Student: The target is a DUF4276 domain-containing protein from Pseudomonadota: MLPLTVATEDELSEAVAQRRLLDFPSLEVGLWLRRGGNGYLRSRIRKFCEMARHSPVLVITDLDTNTCPAALCRTWLGNLSHPPGLLLRVAVREVEAWLLADHDAMVALIGKHAKGRMPDNPDDLHDPKDRLLELAKRAPRAVRLDLRAEAGAVARQGLGYNHRLCALVRYRGVLNGPPNDRPACGERSNGLEQYRPDWKSRSDFRPMKLLVKL

The starting design is a 71-residue minibinder: DDRERELLEIAERLYSIIRDILIYYTDGEDPYFRIEVLESKKGNSIIIFTQAKDEEVLKEIEDTVKKFLSL

This is the structural model for those sequences.
Amino acid sequence: MLPLTVATEDELSEAVAQRRLLDFPSLEVGLWLRRGGNGYLRSRIRKFCEMARHSPVLVITDLDTNTCPAALCRTWLGNLSHPPGLLLRVAVREVEAWLLADHDAMVALIGKHAKGRMPDNPDDLHDPKDRLLELAKRAPRAVRLDLRAEAGAVARQGLGYNHRLCALVRYRGVLNGPPNDRPACGERSNGLEQYRPDWKSRSDFRPMKLLVKL
Amino acid sequence: DDRERELLEIAERLYSIIRDILIYYTDGEDPYFRIEVLESKKGNSIIIFTQAKDEEVLKEIEDTVKKFLSL
Repeated sequence: MLPLTVATEDELSEAVAQRRLLDFPSLEVGLWLRRGGNGYLRSRIRKFCEMARHSPVLVITDLDTNTCPAALCRTWLGNLSHPPGLLLRVAVREVEAWLLADHDAMVALIGKHAKGRMPDNPDDLHDPKDRLLELAKRAPRAVRLDLRAEAGAVARQGLGYNHRLCALVRYRGVLNGPPNDRPACGERSNGLEQYRPDWKSRSDFRPMKLLVKL
Repeated sequence: DDRERELLEIAERLYSIIRDILIYYTDGEDPYFRIEVLESKKGNSIIIFTQAKDEEVLKEIEDTVKKFLSL
């Protein structure tokens, strides 16, 4: 069974996917791809289609909750054929809103002062990240400095924000995020021969030798 | 035999991973690469031959392969 390639927009989306894929222990992830910004994954859609003709590819975007998956696929693919090995999935709501819905997780993250201060309906918040950062104002100093930007910074979050949220997501397991369906793998080719060029010009290649005890 | 089959299965899985890296990070060219499995009395080795020249791509391949093999 060929390994799955998973592409996400950032470290937090990757951590969510890692947690969700634990429910499918027979899936092997061989490659995790991530980049900043929500437009980057779309700009790589042709690459994902090319990869998906040979092995399974799961692309998870965190574009807003207003986009249904079928509309997203039509928009991103345009006139491209949809390879059966490509799964394009949408996070149906922001990760921060999801965390805010888990009161025990938020207590673990920012301390017990969060009890009683959590929003009743986090999915109705206009800016869940801002709400999480507001609650973090009362966190212990080390947590607060990781989560919140210093005065005058351009970003709203601190440098430790993704690290703390990723750690929480990995250990809490409370998110019902993007689908974890295994993409259909269209073929188990004799692949190595199909992807090797004419080796008569071996001087053009740079060897990368790894010693492996098997 | 069974040991050779296991080595080939690992190589096939690595081939798929490295192919995805090369497709993702390289533009306009069909990157060539090859994997050789060498069996010896000192142990087994995997050698990756690639025409990729970008040092960041080569490092991504090395890091990903090491992680996959738990090295």

How does it sit?

Tutor: All structures and binding effects here, however plausible, are computed rather than measured. The binder's first helix lies across target Pro3, Met51 and Ser55. Its second strand pairs with the target strand spanning Arg206 to Val212, and its second helix covers target Met208 and Leu210.

Student: In the binder's first helix, Arg13 touches target Pro3 and salt-bridges target Glu28, while Tyr15 grazes target Tyr195. Does the p.Arg13Tyr, p.Tyr15Val variant hold on more tightly?

Tutor: Seemingly not; its predicted grip loosens greatly. The binder shifts, Tyr13 hydrogen-bonds to target Met1's backbone, and Val15 has no steady partner. Losing the salt bridge may contribute.

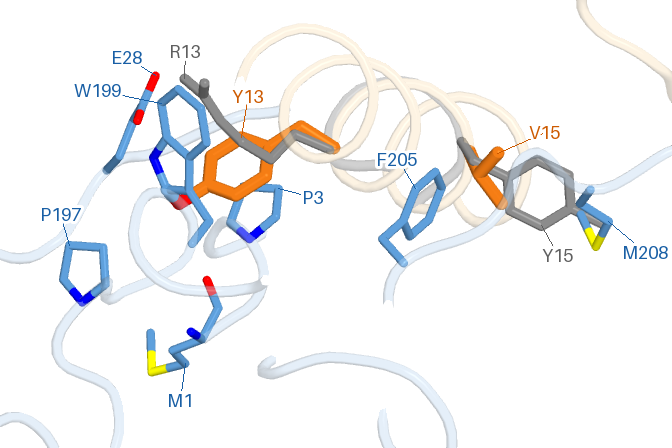
Mutations p.Arg13Tyr and p.Tyr15Val near target Met1, Pro3 and Glu28, with old side chains gray, new ones orange and target residues blue. Here and below, any dashes link polar atoms that lie close in one sampled model; the discussion ignores those that don't recur across predictions.

Student: Binder Gln51, on the second strand, touches target Phe205. Is p.Gln51Tyr with p.Arg13Lys worse at binding than the start?

Tutor: Yes, it is predicted to be far worse. No reliable arrangement emerges, so contacts cannot explain why.

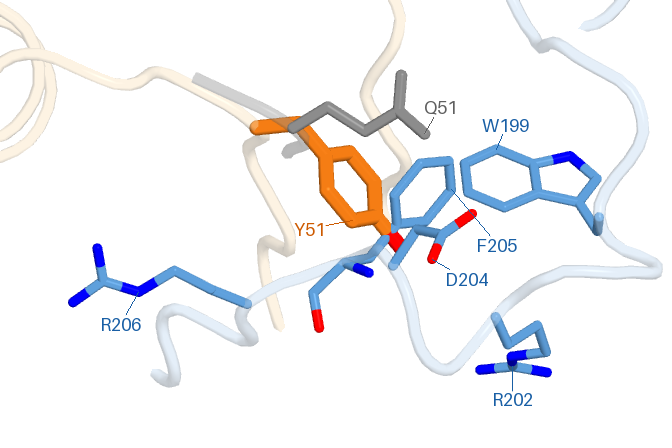
Mutation p.Gln51Tyr, overlaid on the earlier pose near target Phe205.

Student: On that strand, Ile46 touches target Val212, and Phe49 target Phe205 and Pro207. Would p.Ile46Thr with p.Phe49Leu be a gain or a loss?

Tutor: Neither, as modelled. The binder shifts and both smaller residues only skim the target, suggesting the original packing is dispensable.

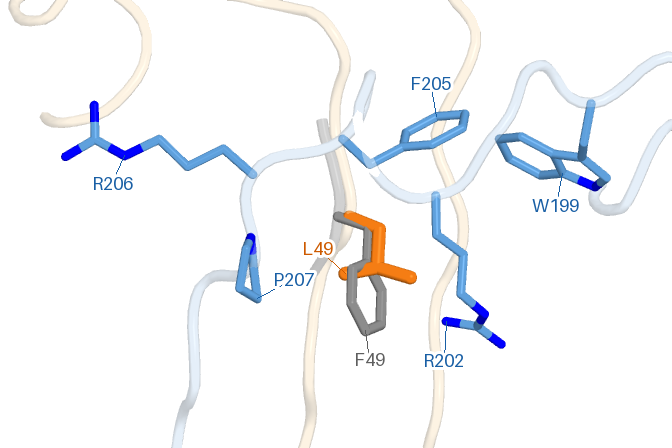
Mutation p.Phe49Leu near target Phe205 and Pro207.

Student: Binder Glu12 touches target Leu2, and first-strand Arg34 lies against target Trp199, near the like-charged target Arg202. What consequence do p.Glu12Lys and p.Arg34Glu have?

Tutor: Essentially none for predicted binding. Both retain their packing, so neither charge seems decisive.

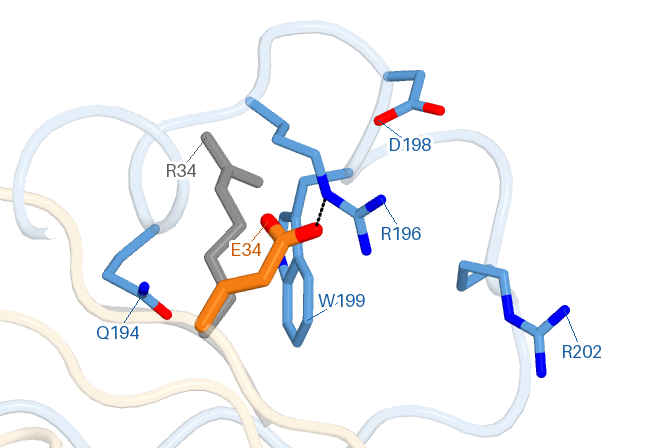
Mutation p.Arg34Glu near target Trp199 and Arg202.

Student: In the binder's second helix, Glu62 meets target Met208, and Phe68 target Pro3, Glu28 and Gly30. Does p.Glu62Asp with p.Phe68Leu retain less affinity?

Tutor: Yes, far less, by prediction. The binder moves and both contacts fade, perhaps because shorter side chains cannot reach.

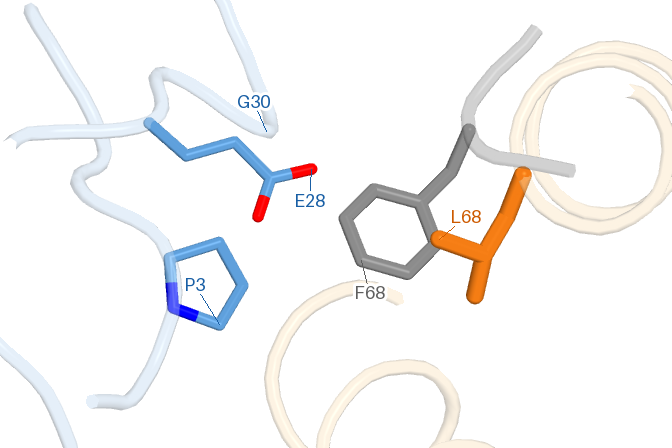
Mutation p.Phe68Leu near target Pro3, Glu28 and Gly30.

Student: Binder Ile21 rests on target Leu31, and Ile46 pairs backbones with target Leu210. How does p.Ile21Lys with p.Ile46Glu rank against the start?

Tutor: The start is predicted to bind far more strongly. The variant finds no dependable placement, plausibly because burying charges against hydrophobic residues is costly.

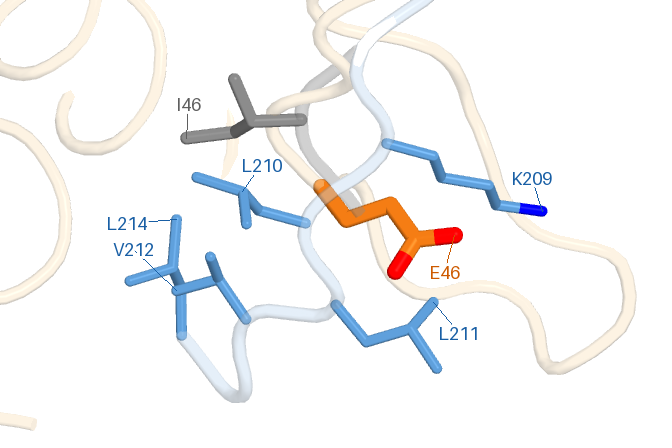
Mutation p.Ile46Glu, overlaid on the earlier pose near target Leu210 and Val212.

Student: Binder Ser16 hydrogen-bonds to target Ser55. Does p.Ser16Tyr, with p.Phe68Arg beside target Pro3, tighten the hold?

Tutor: Apparently not; the modelled hold is much looser, with no trustworthy pose. Crowding by tyrosine or loss of the phenylalanine ring could be responsible.

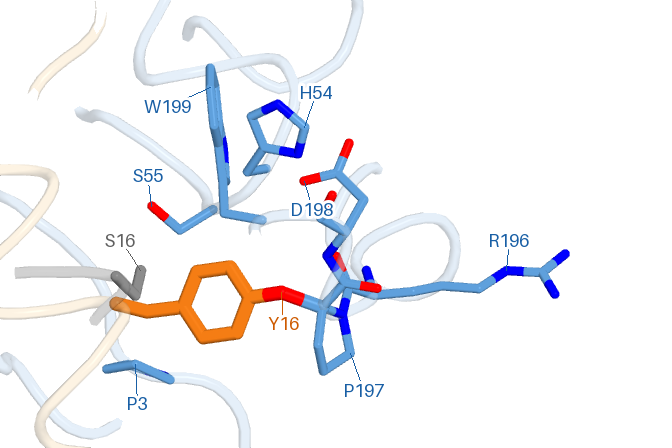
Mutation p.Ser16Tyr near target His54 and Ser55.

Student: Binder Ile17 sits on target Pro3 and Gly30. Is p.Ile17Phe, with p.Arg34Met beside target Trp199, worse?

Tutor: Yes, computed binding is far worse, and the placement is uncertain. A ring may be too bulky at position 17.

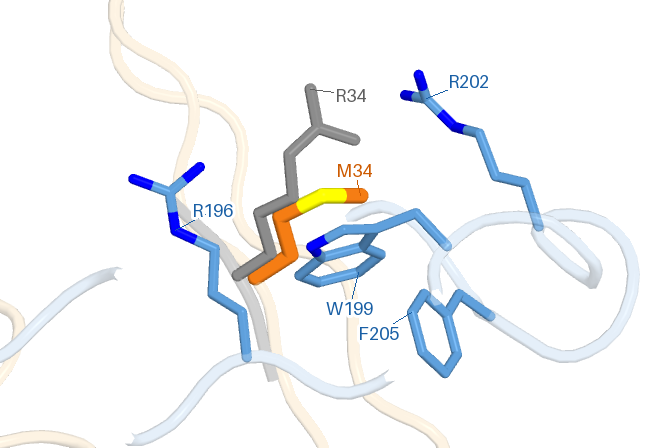
Mutation p.Arg34Met, overlaid on the earlier pose near target Trp199.

Student: Binder Arg19 touches target His54 and Tyr195, and Ile23 target Lys47, Glu50 and Met51. Is p.Arg19Gln with p.Ile23Val a gain or a loss?

Tutor: A large predicted loss, without a settled pose. Shortening both side chains may strip packing from the first helix.

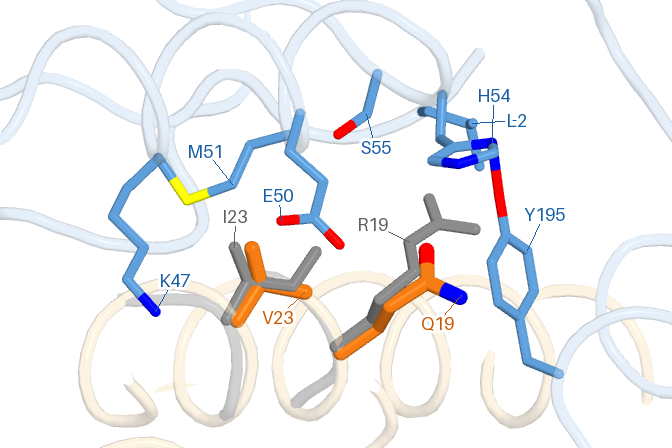
Mutations p.Arg19Gln and p.Ile23Val, overlaid on the earlier pose near target Glu50, Met51 and His54.

Student: Binder Asp20 hydrogen-bonds to target Thr5 and Ser55, while Tyr24 nestles among target Leu33, Arg44, Phe48 and Met51. What do p.Asp20Asn and p.Tyr24Phe do?

Tutor: Predicted binding strengthens, and both carry forward in the best design so far. Asn20 keeps those hydrogen bonds, Phe24 also reaches target Arg35 and Tyr40, and binder Arg19 gains a salt bridge to target Glu50. Shedding a charge and a hydroxyl may make this face easier to bury.

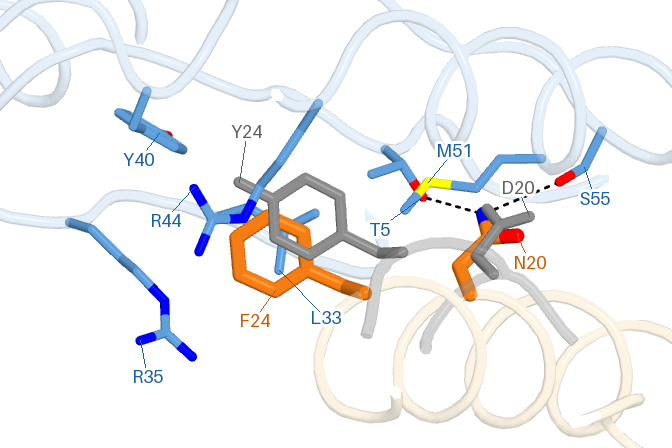
Mutations p.Asp20Asn and p.Tyr24Phe near target Thr5, Tyr40 and Ser55.

Student: Binder Arg34 now touches target Phe205, and Ile46 target Leu214. Does p.Arg34Lys with p.Ile46Val retain less affinity than that design?

Tutor: No, about the same is expected, and neither is kept. Lys34 meets target Trp199 and Val46 pairs backbones with target Leu210; these conservative changes seem tolerated.

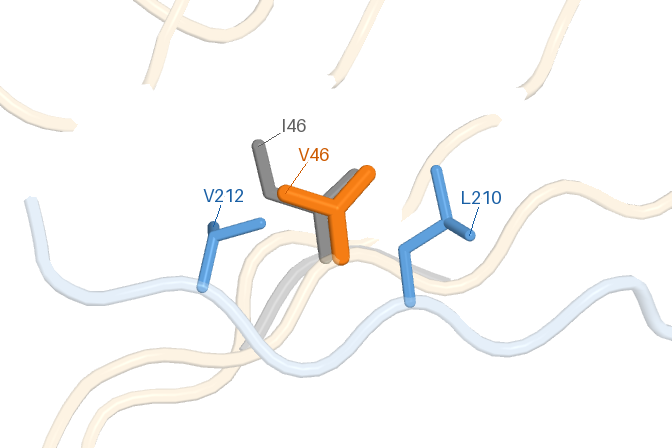
Mutation p.Ile46Val near target Leu210 and Val212.

Student: The binder's terminal Leu71 touches target Leu214. Does p.Leu71Phe, with p.Ile17Tyr over target Pro3 and Gly30, grip more tightly?

Tutor: Seemingly not; the computed grip weakens sharply. Tyr17 keeps those partners, but the binder shifts and Phe71 has no lasting contact. Again, position 17 may lack room for a ring.

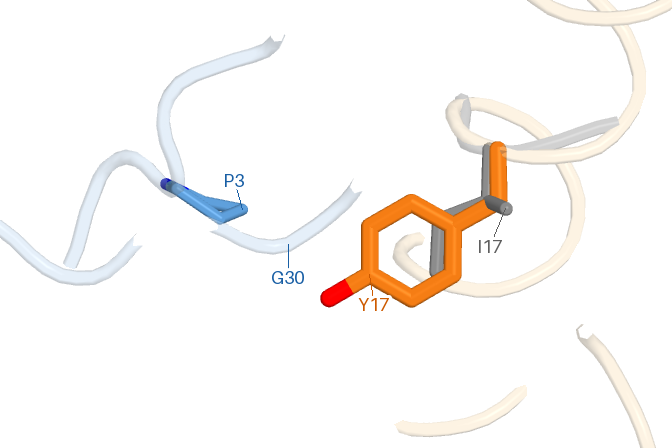
Mutation p.Ile17Tyr near target Pro3 and Gly30.

Student: Binder Glu12 now grazes target Leu2, and Ser16 rests against it. Is p.Glu12Leu with p.Ser16Asp worse?

Tutor: Yes, predicted binding is worse. Asp16 hydrogen-bonds to target Ser55 and Leu12 stays peripheral, but binder Arg19 loses its bonds to target Glu50, which may outweigh that addition.

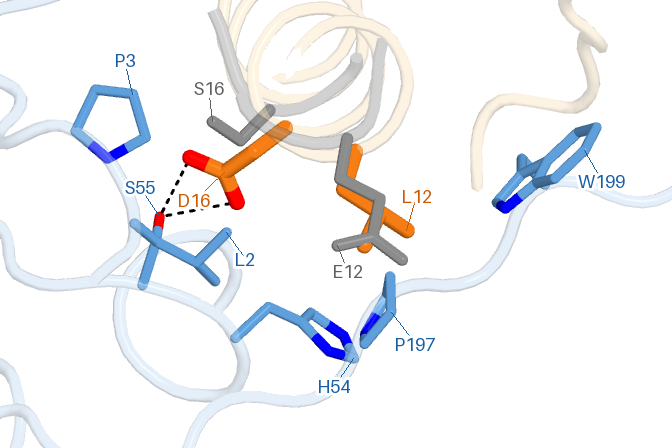
Mutations p.Glu12Leu and p.Ser16Asp near target Leu2 and Ser55.

Student: Binder Phe24 occupies the pocket around target Phe48. Would p.Phe24Tyr, with p.Arg34Tyr beside target Phe205, be a gain or a loss?

Tutor: Neither, by prediction, so Phe24 and Arg34 stay. Tyr24 gives up target Arg35 and Tyr40, while Tyr34 meets target Tyr195. This hints that Asn20 mattered more earlier, though Tyr34 could be compensating.

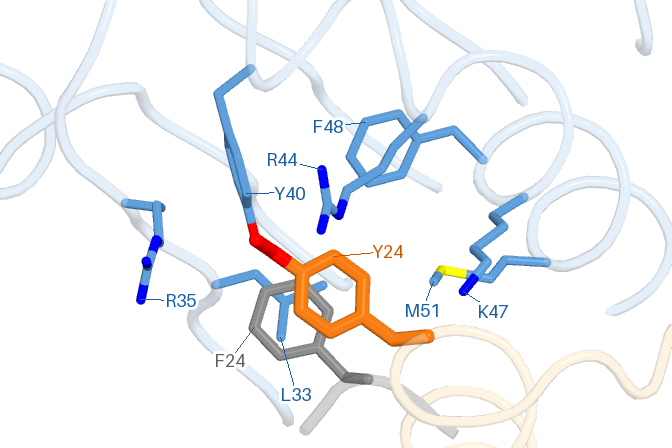
Mutation p.Phe24Tyr near target Leu33, Tyr40 and Phe48.

Student: Binder Arg13 still salt-bridges target Glu28, and Phe49 touches target Pro207. What follows from p.Arg13Lys with p.Phe49Ile?

Tutor: Modelled binding becomes stronger, and both join the best design so far. Lys13 keeps the salt bridge, and Ile49 meets target Tyr195 and Trp199. The binder shifts, and its Ala52 pairs backbones with target Arg206. The strand may fit better, though neither mutation earns sole credit.

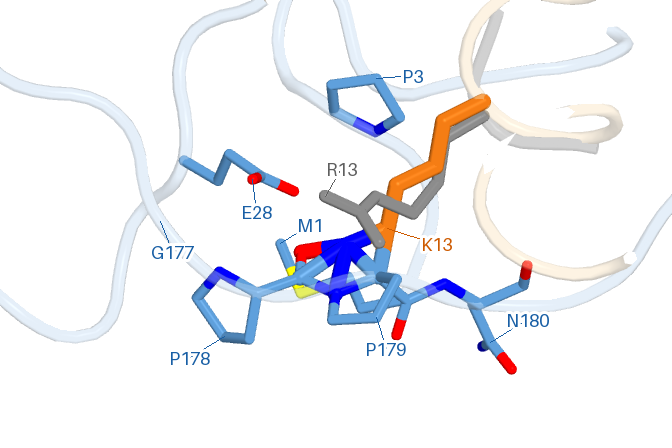
Mutation p.Arg13Lys near target Pro3 and Glu28.

Student: On the binder's strands, Glu36 brushes target Tyr195, and Ser45 target Leu211 through Lys213. Does p.Glu36Leu with p.Ser45Asp retain less affinity?

Tutor: Yes, far less is predicted, with no convincing pose. Such light contacts don't explain it, though aspartate generally suits strands poorly.

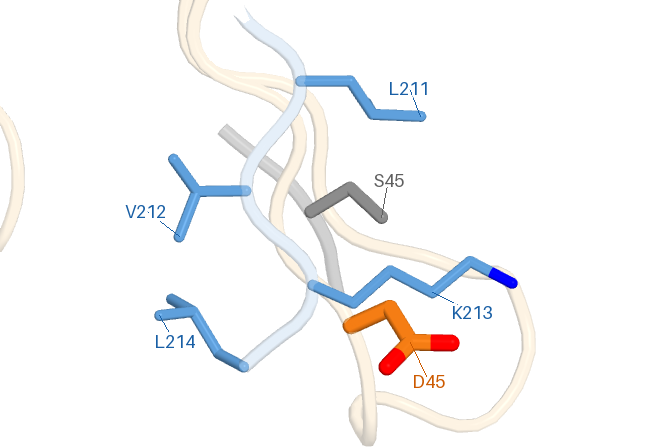
Mutation p.Ser45Asp, overlaid on the earlier pose near target Leu211 and Lys213.

Student: Binder Ile23 still lies against target Lys47, Glu50 and Met51, and Ile47 against target Lys209 and Leu211. How does p.Ile23Asn with p.Ile47Phe rank?

Tutor: The best design so far is predicted to bind much more strongly. Phe47 keeps its partners, but Asn23 scarcely reaches the target, suggesting that lost hydrophobic packing hurts.

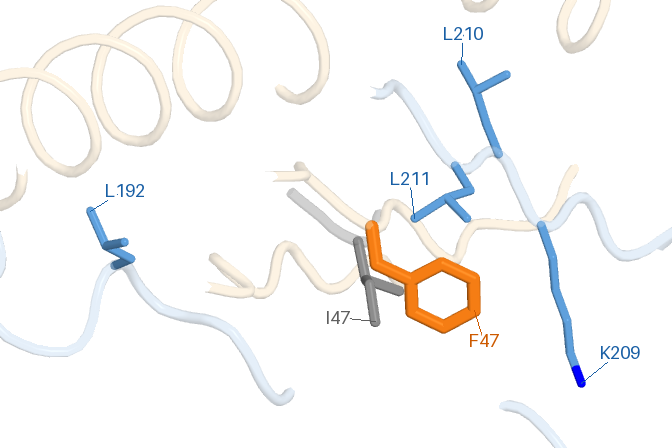
Mutation p.Ile47Phe near target Lys209 and Leu211.

Student: Binder Asn20 bonds to target Thr5 and Ser55, and Ile21 touches target Leu31. Does p.Asn20Met with p.Ile21Leu hold on more tightly?

Tutor: Apparently not; the predicted hold is far weaker. Leu21 keeps its contact, while Met20 lies against target Met51 and His54 without those hydrogen bonds, a likely cost.

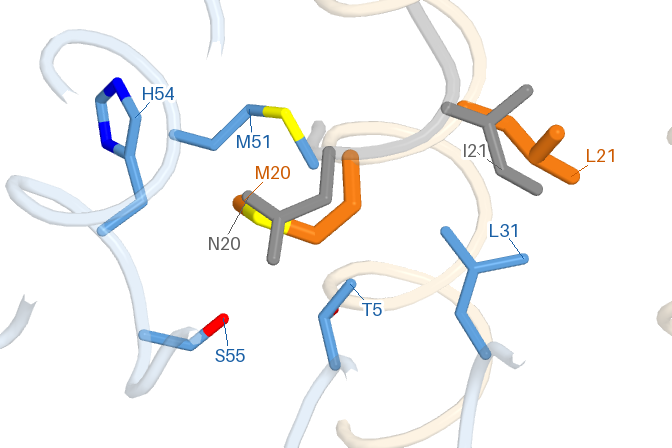
Mutations p.Asn20Met and p.Ile21Leu near target Thr5, Leu31 and Ser55.

Student: Which design is best overall?

Tutor: The one carrying p.Arg13Lys, p.Asp20Asn, p.Tyr24Phe and p.Phe49Ile, predicted to bind far better than the start: DDRERELLEIAEKLYSIIRNILIFYTDGEDPYFRIEVLESKKGNSIIIITQAKDEEVLKEIEDTVKKFLSL

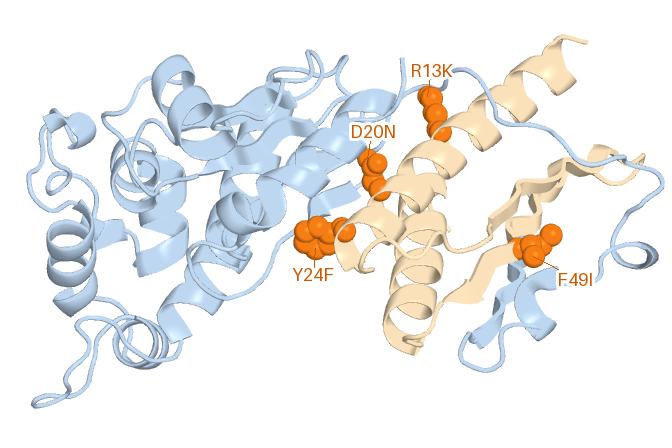
The final complex, with the target pale blue, the binder pale orange and side chains differing from the start as orange spheres.

Student: What does this target want from a binder?

Tutor: Since mutations came in pairs, single-position lessons are inferences. On the binder's first helix, the predictions favor a positive residue at 13 for target Glu28, Arg19 for target Glu50, and a neutral hydrogen-bonder at 20 for target Thr5 and Ser55. Around these, they favor small Ser16, isoleucines at 17, 21 and 23, and an aromatic ring at 24.

They also favor backbone pairing along the second strand, with Ile49 toward target Tyr195 and Trp199, and Phe68 on the second helix. Binder position 34 appears permissive. They disfavor rings at 17, charges at 16, 21, 45 and 46, shorter side chains at 23 and 68, and trading position 20's hydrogen bonds for hydrophobic bulk.